# Fitting a minibinder to a DUF86 domain-containing protein

In the middle of the site we are about to explore sat a glycine, which, having no side chain, left a shallow hollow on its helix. It belonged to our target, a DUF86 domain-containing protein from the Bacteroidota/Chlorobiota group.

Target sequence: MLERLFKLETNIGELEKFQQKYQIDDLKNDLQVQWILRYGLFESIQIVIDISCHLAAKYNLGNAQTYSDCISLLKKEKYLSGEISERLLGMIGLRNILIHEYVAVDIGMLFGLLNHLDDFRQFASEIKDVV

Starting binder, 73 residues: SVRMTPEVRRIVERLIELKDKYPGLLVNIEYEQRGDGLYVRRLGTLEFNVEDEDDLAEFRRLARELRDLIDAN

Backbone model:
Amino acid sequence: MLERLFKLETNIGELEKFQQKYQIDDLKNDLQVQWILRYGLFESIQIVIDISCHLAAKYNLGNAQTYSDCISLLKKEKYLSGEISERLLGMIGLRNILIHEYVAVDIGMLFGLLNHLDDFRQFASEIKDVV
Amino acid sequence: SVRMTPEVRRIVERLIELKDKYPGLLVNIEYEQRGDGLYVRRLGTLEFNVEDEDDLAEFRRLARELRDLIDAN
Repeated sequence: MLERLFKLETNIGELEKFQQKYQIDDLKNDLQVQWILRYGLFESIQIVIDISCHLAAKYNLGNAQTYSDCISLLKKEKYLSGEISERLLGMIGLRNILIHEYVAVDIGMLFGLLNHLDDFRQFASEIKDVV
Repeated sequence: SVRMTPEVRRIVERLIELKDKYPGLLVNIEYEQRGDGLYVRRLGTLEFNVEDEDDLAEFRRLARELRDLIDAN
């Protein structure tokens, strides 16, 4: 599980480099740049889900039938704060849009998420002692 | 979770109005139908680049209020 936390931190670092290198107009004009951003964000969200569901199972916190259940179980048992859990539930919503509604994804929303990479760091900080 | 009372409905409807007004707001509300009515089970939000500070402050306040109602019940 520590390798997944390391991968998450690595991904956050790469997304920060992406933010320094590209502007929103680059995304509008280059589909390959969009693909890089989409996958980087998708993988980072997926790592959070994988860690969350692993922890819910490891500590027998309850029956998780959905990815959102995993976040809610961690919140219920006080492994995650209410504020970070709300934002992570929003990220799961975004992940589902990226998979299922690939035409409907707003480029401004994707690029704007780069300003909230600290949510991933806050997640790692809140669960680091129990992984 | 929290039952969809008139107060909760007002909050939910206003959050949806704000989400529809600003492409920089994401709101995921999970509902649960029970025998005695409709409930709000979960709230997920993200916010990006919302320039209207009054509307953003209202969004944050309503989201926190709904989360607190969900967590208290």

Every structure and outcome here came from prediction, not measurement. The binder met the target's helices with two strands, a loop and a helix. Each design made changes to the best binder so far, which I will call the baseline.

## 1. L25Y + F48Y + A63V

We began with the binder's loop residue Phe48, which lay against target Met109, Gly112, Leu113 and His116. Binder Leu25 and Ala63 only grazed the site. Against the baseline, these changes lowered predicted affinity.

Tyr48 lost target His116, binder Leu46 lost target Arg87, and the other changes added no contacts. The extra hydroxyl may have suited this largely nonpolar patch poorly.

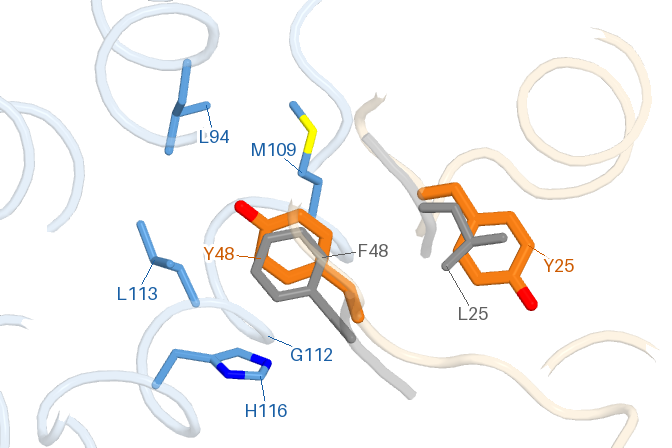
F48Y and L25Y, with old side chains gray, new ones orange, and target residues including Met109 and His116 blue. In every panel, a dashed line is a polar contact in that particular model; the text counts only contacts that most of the models share.

## 2. L26I + L46V + D71S

On the binder's strands, Leu26 touched target Gly90, Leu94 and Met109, while Leu46 covered target Arg87, Gly90 and Met91. Binder Asp71, on the second helix, paired with target Lys75. Given these changes, the model expected greatly diminished binding.

No reliable pose emerged. Beta-branched side chains perhaps fitted the hollow badly, and serine could not keep the salt bridge.

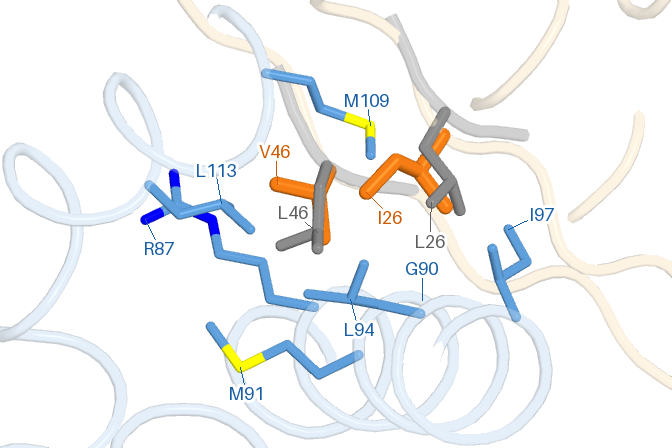
L46V and L26I beside target Gly90, Met91 and Leu94.

## 3. R67N

Arg67, on the binder's second helix, touched target Gly82 and Glu83 and formed a salt bridge with Glu86. R67N weakened predicted binding.

The binder's placement became uncertain. Since this change came alone, arginine's charge or reach probably mattered in this setting.

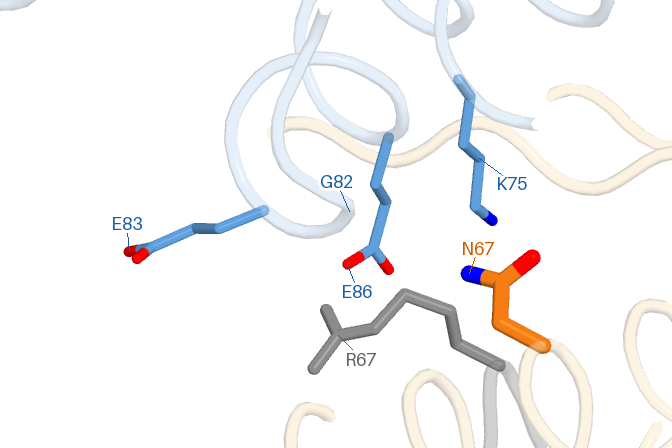
R67N near target Gly82, Glu83 and Glu86.

## 4. L46R + F48Q + D71N

Binder Leu46 and Phe48 covered the target around Met91 and Leu113, and binder Asp71 paired with target Lys75. Once these changes were introduced, the design became a much weaker binder in the model.

It had no dependable pose. Polar groups on a greasy surface were a plausible cost, as was the missing charge pair.

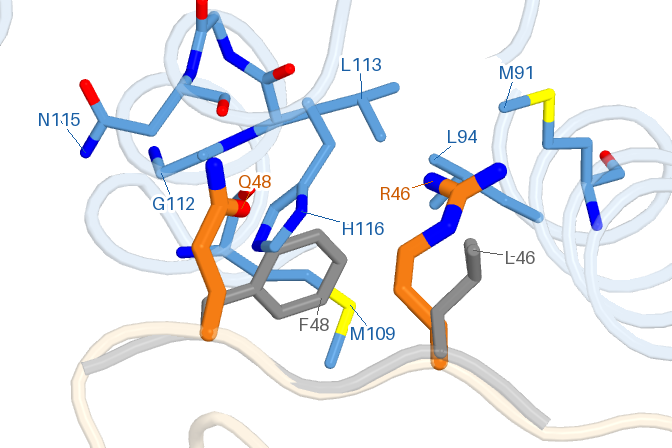
L46R and F48Q, laid onto the baseline pose, near target Met91, Met109 and Leu113.

## 5. E47D + F48L + A63T

Binder Glu47 made a backbone hydrogen bond to target His116, which binder Phe48 also touched; binder Ala63 brushed target Glu86. These changes yielded a binder predicted to grip less firmly.

The model could not place it with confidence. Leucine may have covered too little of the ring's patch, though that change was not isolated.

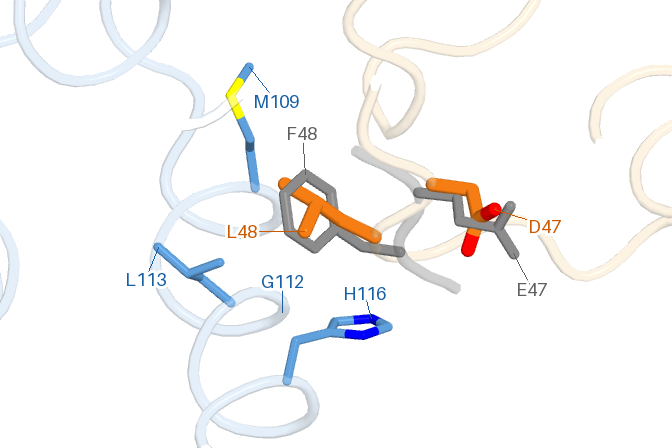
F48L and E47D beside target Met109, Leu113 and His116.

## 6. L26D + F48M + R67N

Binder Leu26 and Phe48 shared target Met109, while binder Arg67 paired with target Glu86. Relative to the baseline, this combination sharply lowered computed affinity.

The pose was unresolved. R67N had already hurt alone, and a carboxylate near target Leu94 probably added a penalty for shedding water.

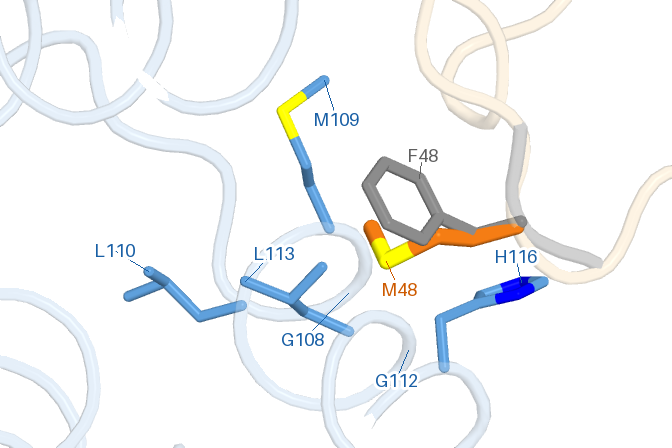
F48M, overlaid on the baseline pose, with target Met109, Gly112 and Leu113.

## 7. L26Y + F48W

Binder Leu26 rested on target Gly90, Leu94 and Met109, and binder Phe48 spanned the target from Met109 to His116. Given these larger aromatics, the model expected improved binding, and both entered the baseline.

Tyr26 lay across target Gly90, Gly93, Leu94 and Ile97, and Trp48 across target Met109 and Gly112. Binder Asn28 gained a hydrogen bond to target Leu89's backbone, binder Leu46 reached target Leu94, and binder Glu47 paired with target Arg87. Broad rings plausibly suited the flat surface over the glycines, although neither change could claim the credit alone.

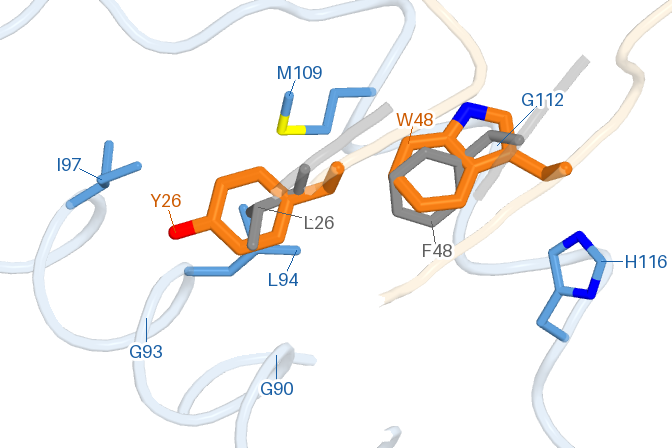
F48W and L26Y against target Gly90, Gly93, Ile97, Met109 and Gly112.

## 8. L46A + W48R + R67T

Binder Leu46 now touched target Arg87, Gly90, Met91 and Leu94. Binder Trp48 covered target Gly112, and binder Arg67 held target Glu86. Replacing all three greatly weakened modelled binding.

No convincing complex appeared, likely because so much hydrophobic packing went, along with a salt bridge.

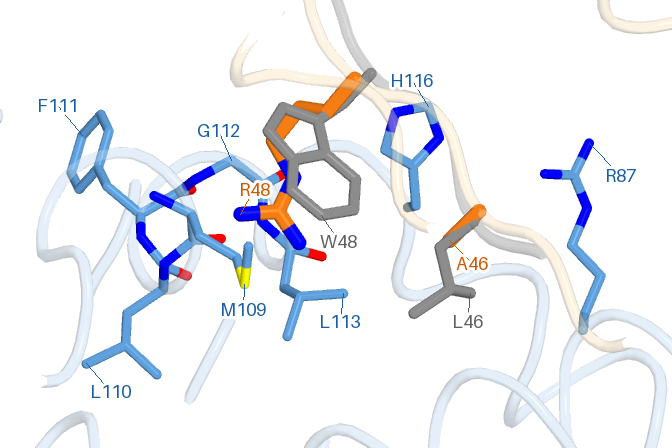
L46A and W48R, placed on the baseline pose, near target Arg87, Met109 and Gly112.

## 9. Y26T + N28V

On the binder's first strand, Tyr26 covered target Gly90 and Gly93, and Asn28 bonded to target Leu89's backbone. With these changes, the design became a weaker predicted binder.

It adopted a different pose, with Val28 on target Leu94 and Ile97 and Thr26 making no lasting contact. Losing both ring and hydrogen bond may have let the strand slip.

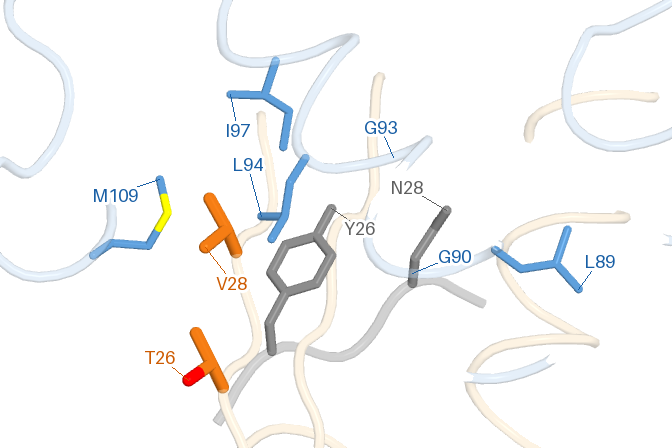
Y26T and N28V near target Leu89, Leu94 and Ile97.

## 10. G44E + T45Y + W48F

On the binder's second strand, Gly44 skimmed target Glu86, Leu89 and Gly90, while Thr45 hydrogen-bonded to that glutamate, including backbone to backbone. Binder Trp48 touched target Met109 and Gly112. The resulting binder was expected to grip far less firmly.

Its position was uncertain. Phenylalanine had been tolerated at the start, so I suspected crowding along the strand, or repulsion between binder Glu44 and target Glu86.

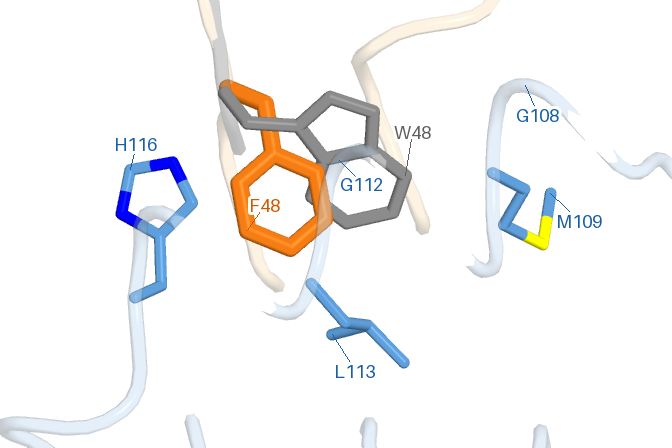
W48F, laid onto the baseline pose, beside target Met109 and Gly112.

## 11. Y26S + L46F

Binder Tyr26 and Leu46 met over target Gly90 and Leu94. Compared with the baseline, this pair cut predicted affinity steeply.

There was no trustworthy pose to inspect. Serine probably left a gap, while phenylalanine may have been too bulky for leucine's seat.

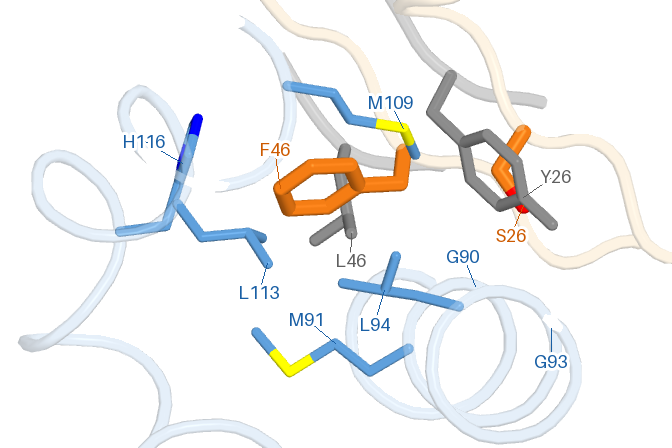
L46F and Y26S around target Gly90, Met91 and Leu94.

## 12. R42K + N49Y

Arg42, on the binder's second strand, touched target Ser68 and Leu89, paired with Asp69 and hydrogen-bonded to Ser72. Binder Asn49, in the loop, hardly reached target Asn115. Given these changes, the model expected much poorer binding.

No clear arrangement emerged. Lysine kept the charge, so either arginine's hydrogen-bonding geometry was missed or, just as possibly, the tyrosine interfered.

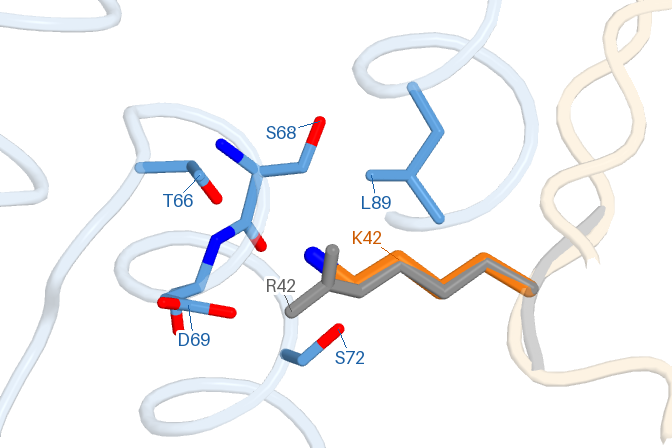
R42K, overlaid on the baseline pose, with target Asp69, Ser72 and Leu89.

## 13. Y22N + T45S + R67N

Binder Thr45 and Arg67 both engaged target Glu86, while Tyr22, in a binder loop, had no steady partner on the target. Together these changes strengthened predicted binding, and all were carried forward.

Ser45 kept the bonds to target Glu86 and added hydrogen bonds to target Arg87. Asn67 hydrogen-bonded to the same glutamate, though binder Asn28 lost its bond to target Leu89. Remember that R67N alone had hurt: its effect apparently depended on its company, perhaps the serine or the earlier aromatics.

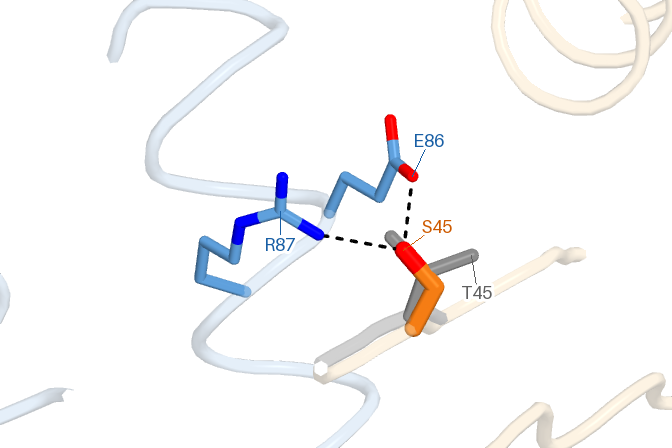
T45S beside target Glu86 and Arg87.

## 14. R42H

Binder Arg42 now hydrogen-bonded to target Thr66 and Ser72, paired with Asp69, and leaned on Ser68 and Leu89. Once R42H was introduced, the design became a much tighter binder in the model, and the new baseline.

His42 kept the packing and hydrogen-bonded to target Asp69 and Ser72. Further along, binder Tyr26 gained a bond to target Gly93's backbone and contact with Met109, while binder Leu43 eased off target Glu86. The compact ring may have let the strands seat better, outweighing the lost salt bridge.

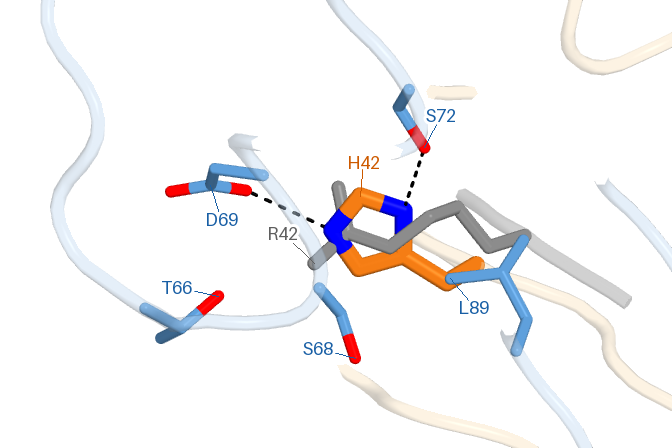
R42H among target Ser68, Asp69, Ser72 and Leu89.

## 15. E30D + L43Y + E47P

Along the binder's strands, Glu30 bonded to target Ser68, Leu43 grazed target Glu86 and Leu89, and Glu47 made its backbone bond to target His116. These changes gave a far looser predicted grip.

The model found no settled pose. Proline lacks a backbone amide hydrogen and could have distorted the strand, while aspartate might have fallen short of the serine.

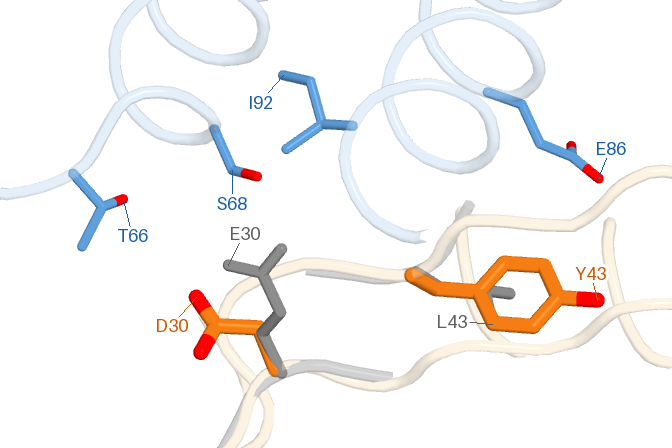
E30D and L43Y, placed on the baseline pose, near target Ser68, Glu86 and Ile92.

## 16. Y26N + E30D + D71W

Binder Tyr26 covered target Gly90, Gly93, Ile97 and Met109; binder Glu30 and Asp71 held target Ser68 and Lys75, respectively. Against the baseline, these changes greatly lowered expected affinity.

The complex was poorly defined. Removing the ring was a likely cause, but two polar links were put at risk too.

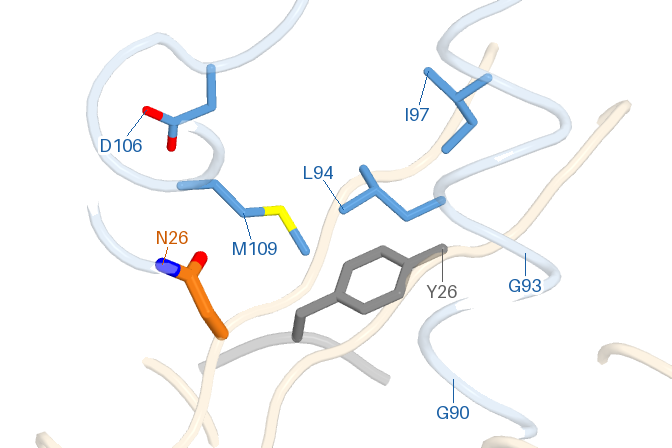
Y26N near target Gly90, Gly93 and Ile97.

## 17. Y26F + N67R

Binder Tyr26 hydrogen-bonded to target Gly93's backbone, and binder Asn67 to target Glu86. Given this pair of changes, the model expected diminished binding.

Phe26 still packed but lacked the hydrogen bond. Arg67 regained its salt bridge, yet sat near the positive charge of target Lys75. Binder Trp48 also lost its hold on target Gly108, and binder Leu46 on target Leu113. The missing hydroxyl, the repulsion or both could have been responsible.

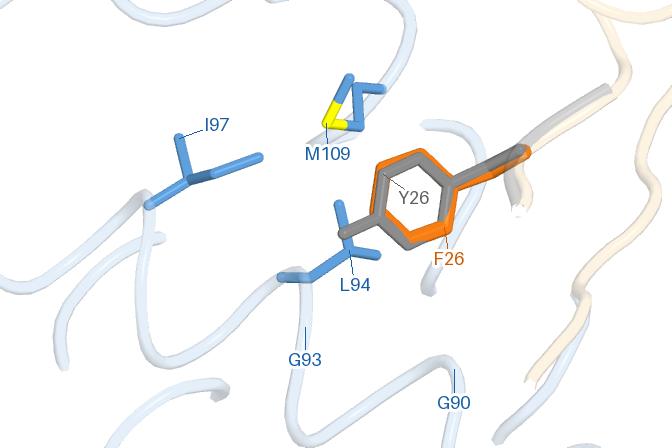
Y26F over target Gly90, Gly93, Leu94 and Ile97.

## 18. N28F + H42G + L46V

Binder Asn28 was again bonded to target Leu89's backbone, binder His42 held target Asp69 and Ser72, and binder Leu46 bridged target Gly90, Met91 and Leu113. These changes severely weakened predicted binding.

The binder shifted: Phe28 met target Leu94, Val105, Met109 and Leu110, Gly42 merely brushed target Ile97, and Val46 kept only target Leu113 and His116. The new packing apparently could not replace the lost anchors.

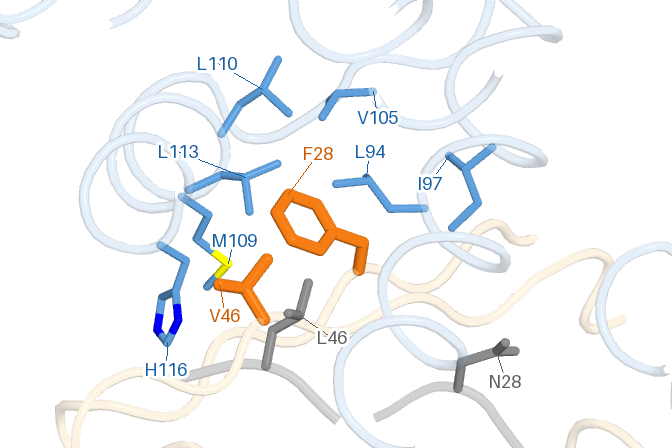
L46V and N28F near target Leu94, Met109, Leu113 and His116.

## What the target wanted

The best design carried Y22N + L26Y + R42H + T45S + F48W + R67N. It had a confidently modelled interface and was predicted to bind far better than the start.

Final sequence: SVRMTPEVRRIVERLIELKDKNPGLYVNIEYEQRGDGLYVRHLGSLEWNVEDEDDLAEFRRLARELNDLIDAN

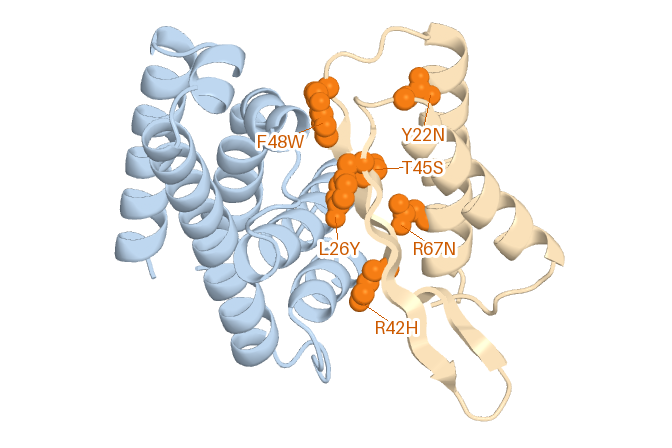
The whole final complex, with the target pale blue, the binder pale orange, and side chains that differ from the start as orange spheres.

So what did the predictions favor? First, broad rings over the target's glycines: binder Tyr26 on target Gly90 and Gly93, and binder Trp48 on target Gly108 and Gly112, each also hydrogen-bonding to the backbone. Between those two helices they favored leucine at binder position 46. Every design replacing it fared much worse, though always with other changes aboard.

Second, they favored compact polar partners. Binder His42, facing target Asp69 and Ser72, was the only gain traced to a single change. Binder Ser45 and Asn67 suited target Glu86, but succeeded only in a combination. Supporting links ran from binder Asn28, Glu30, Arg41, Glu47 and Asp71 to target Leu89, Ser68, Asp69, His116 and Lys75, respectively.

Finally, with the caution that grouped changes shared the blame, the predictions argued against small or charged residues at binder positions 26, 46 and 48, against bulk at 44 and 45, and against proline in the contacting strand.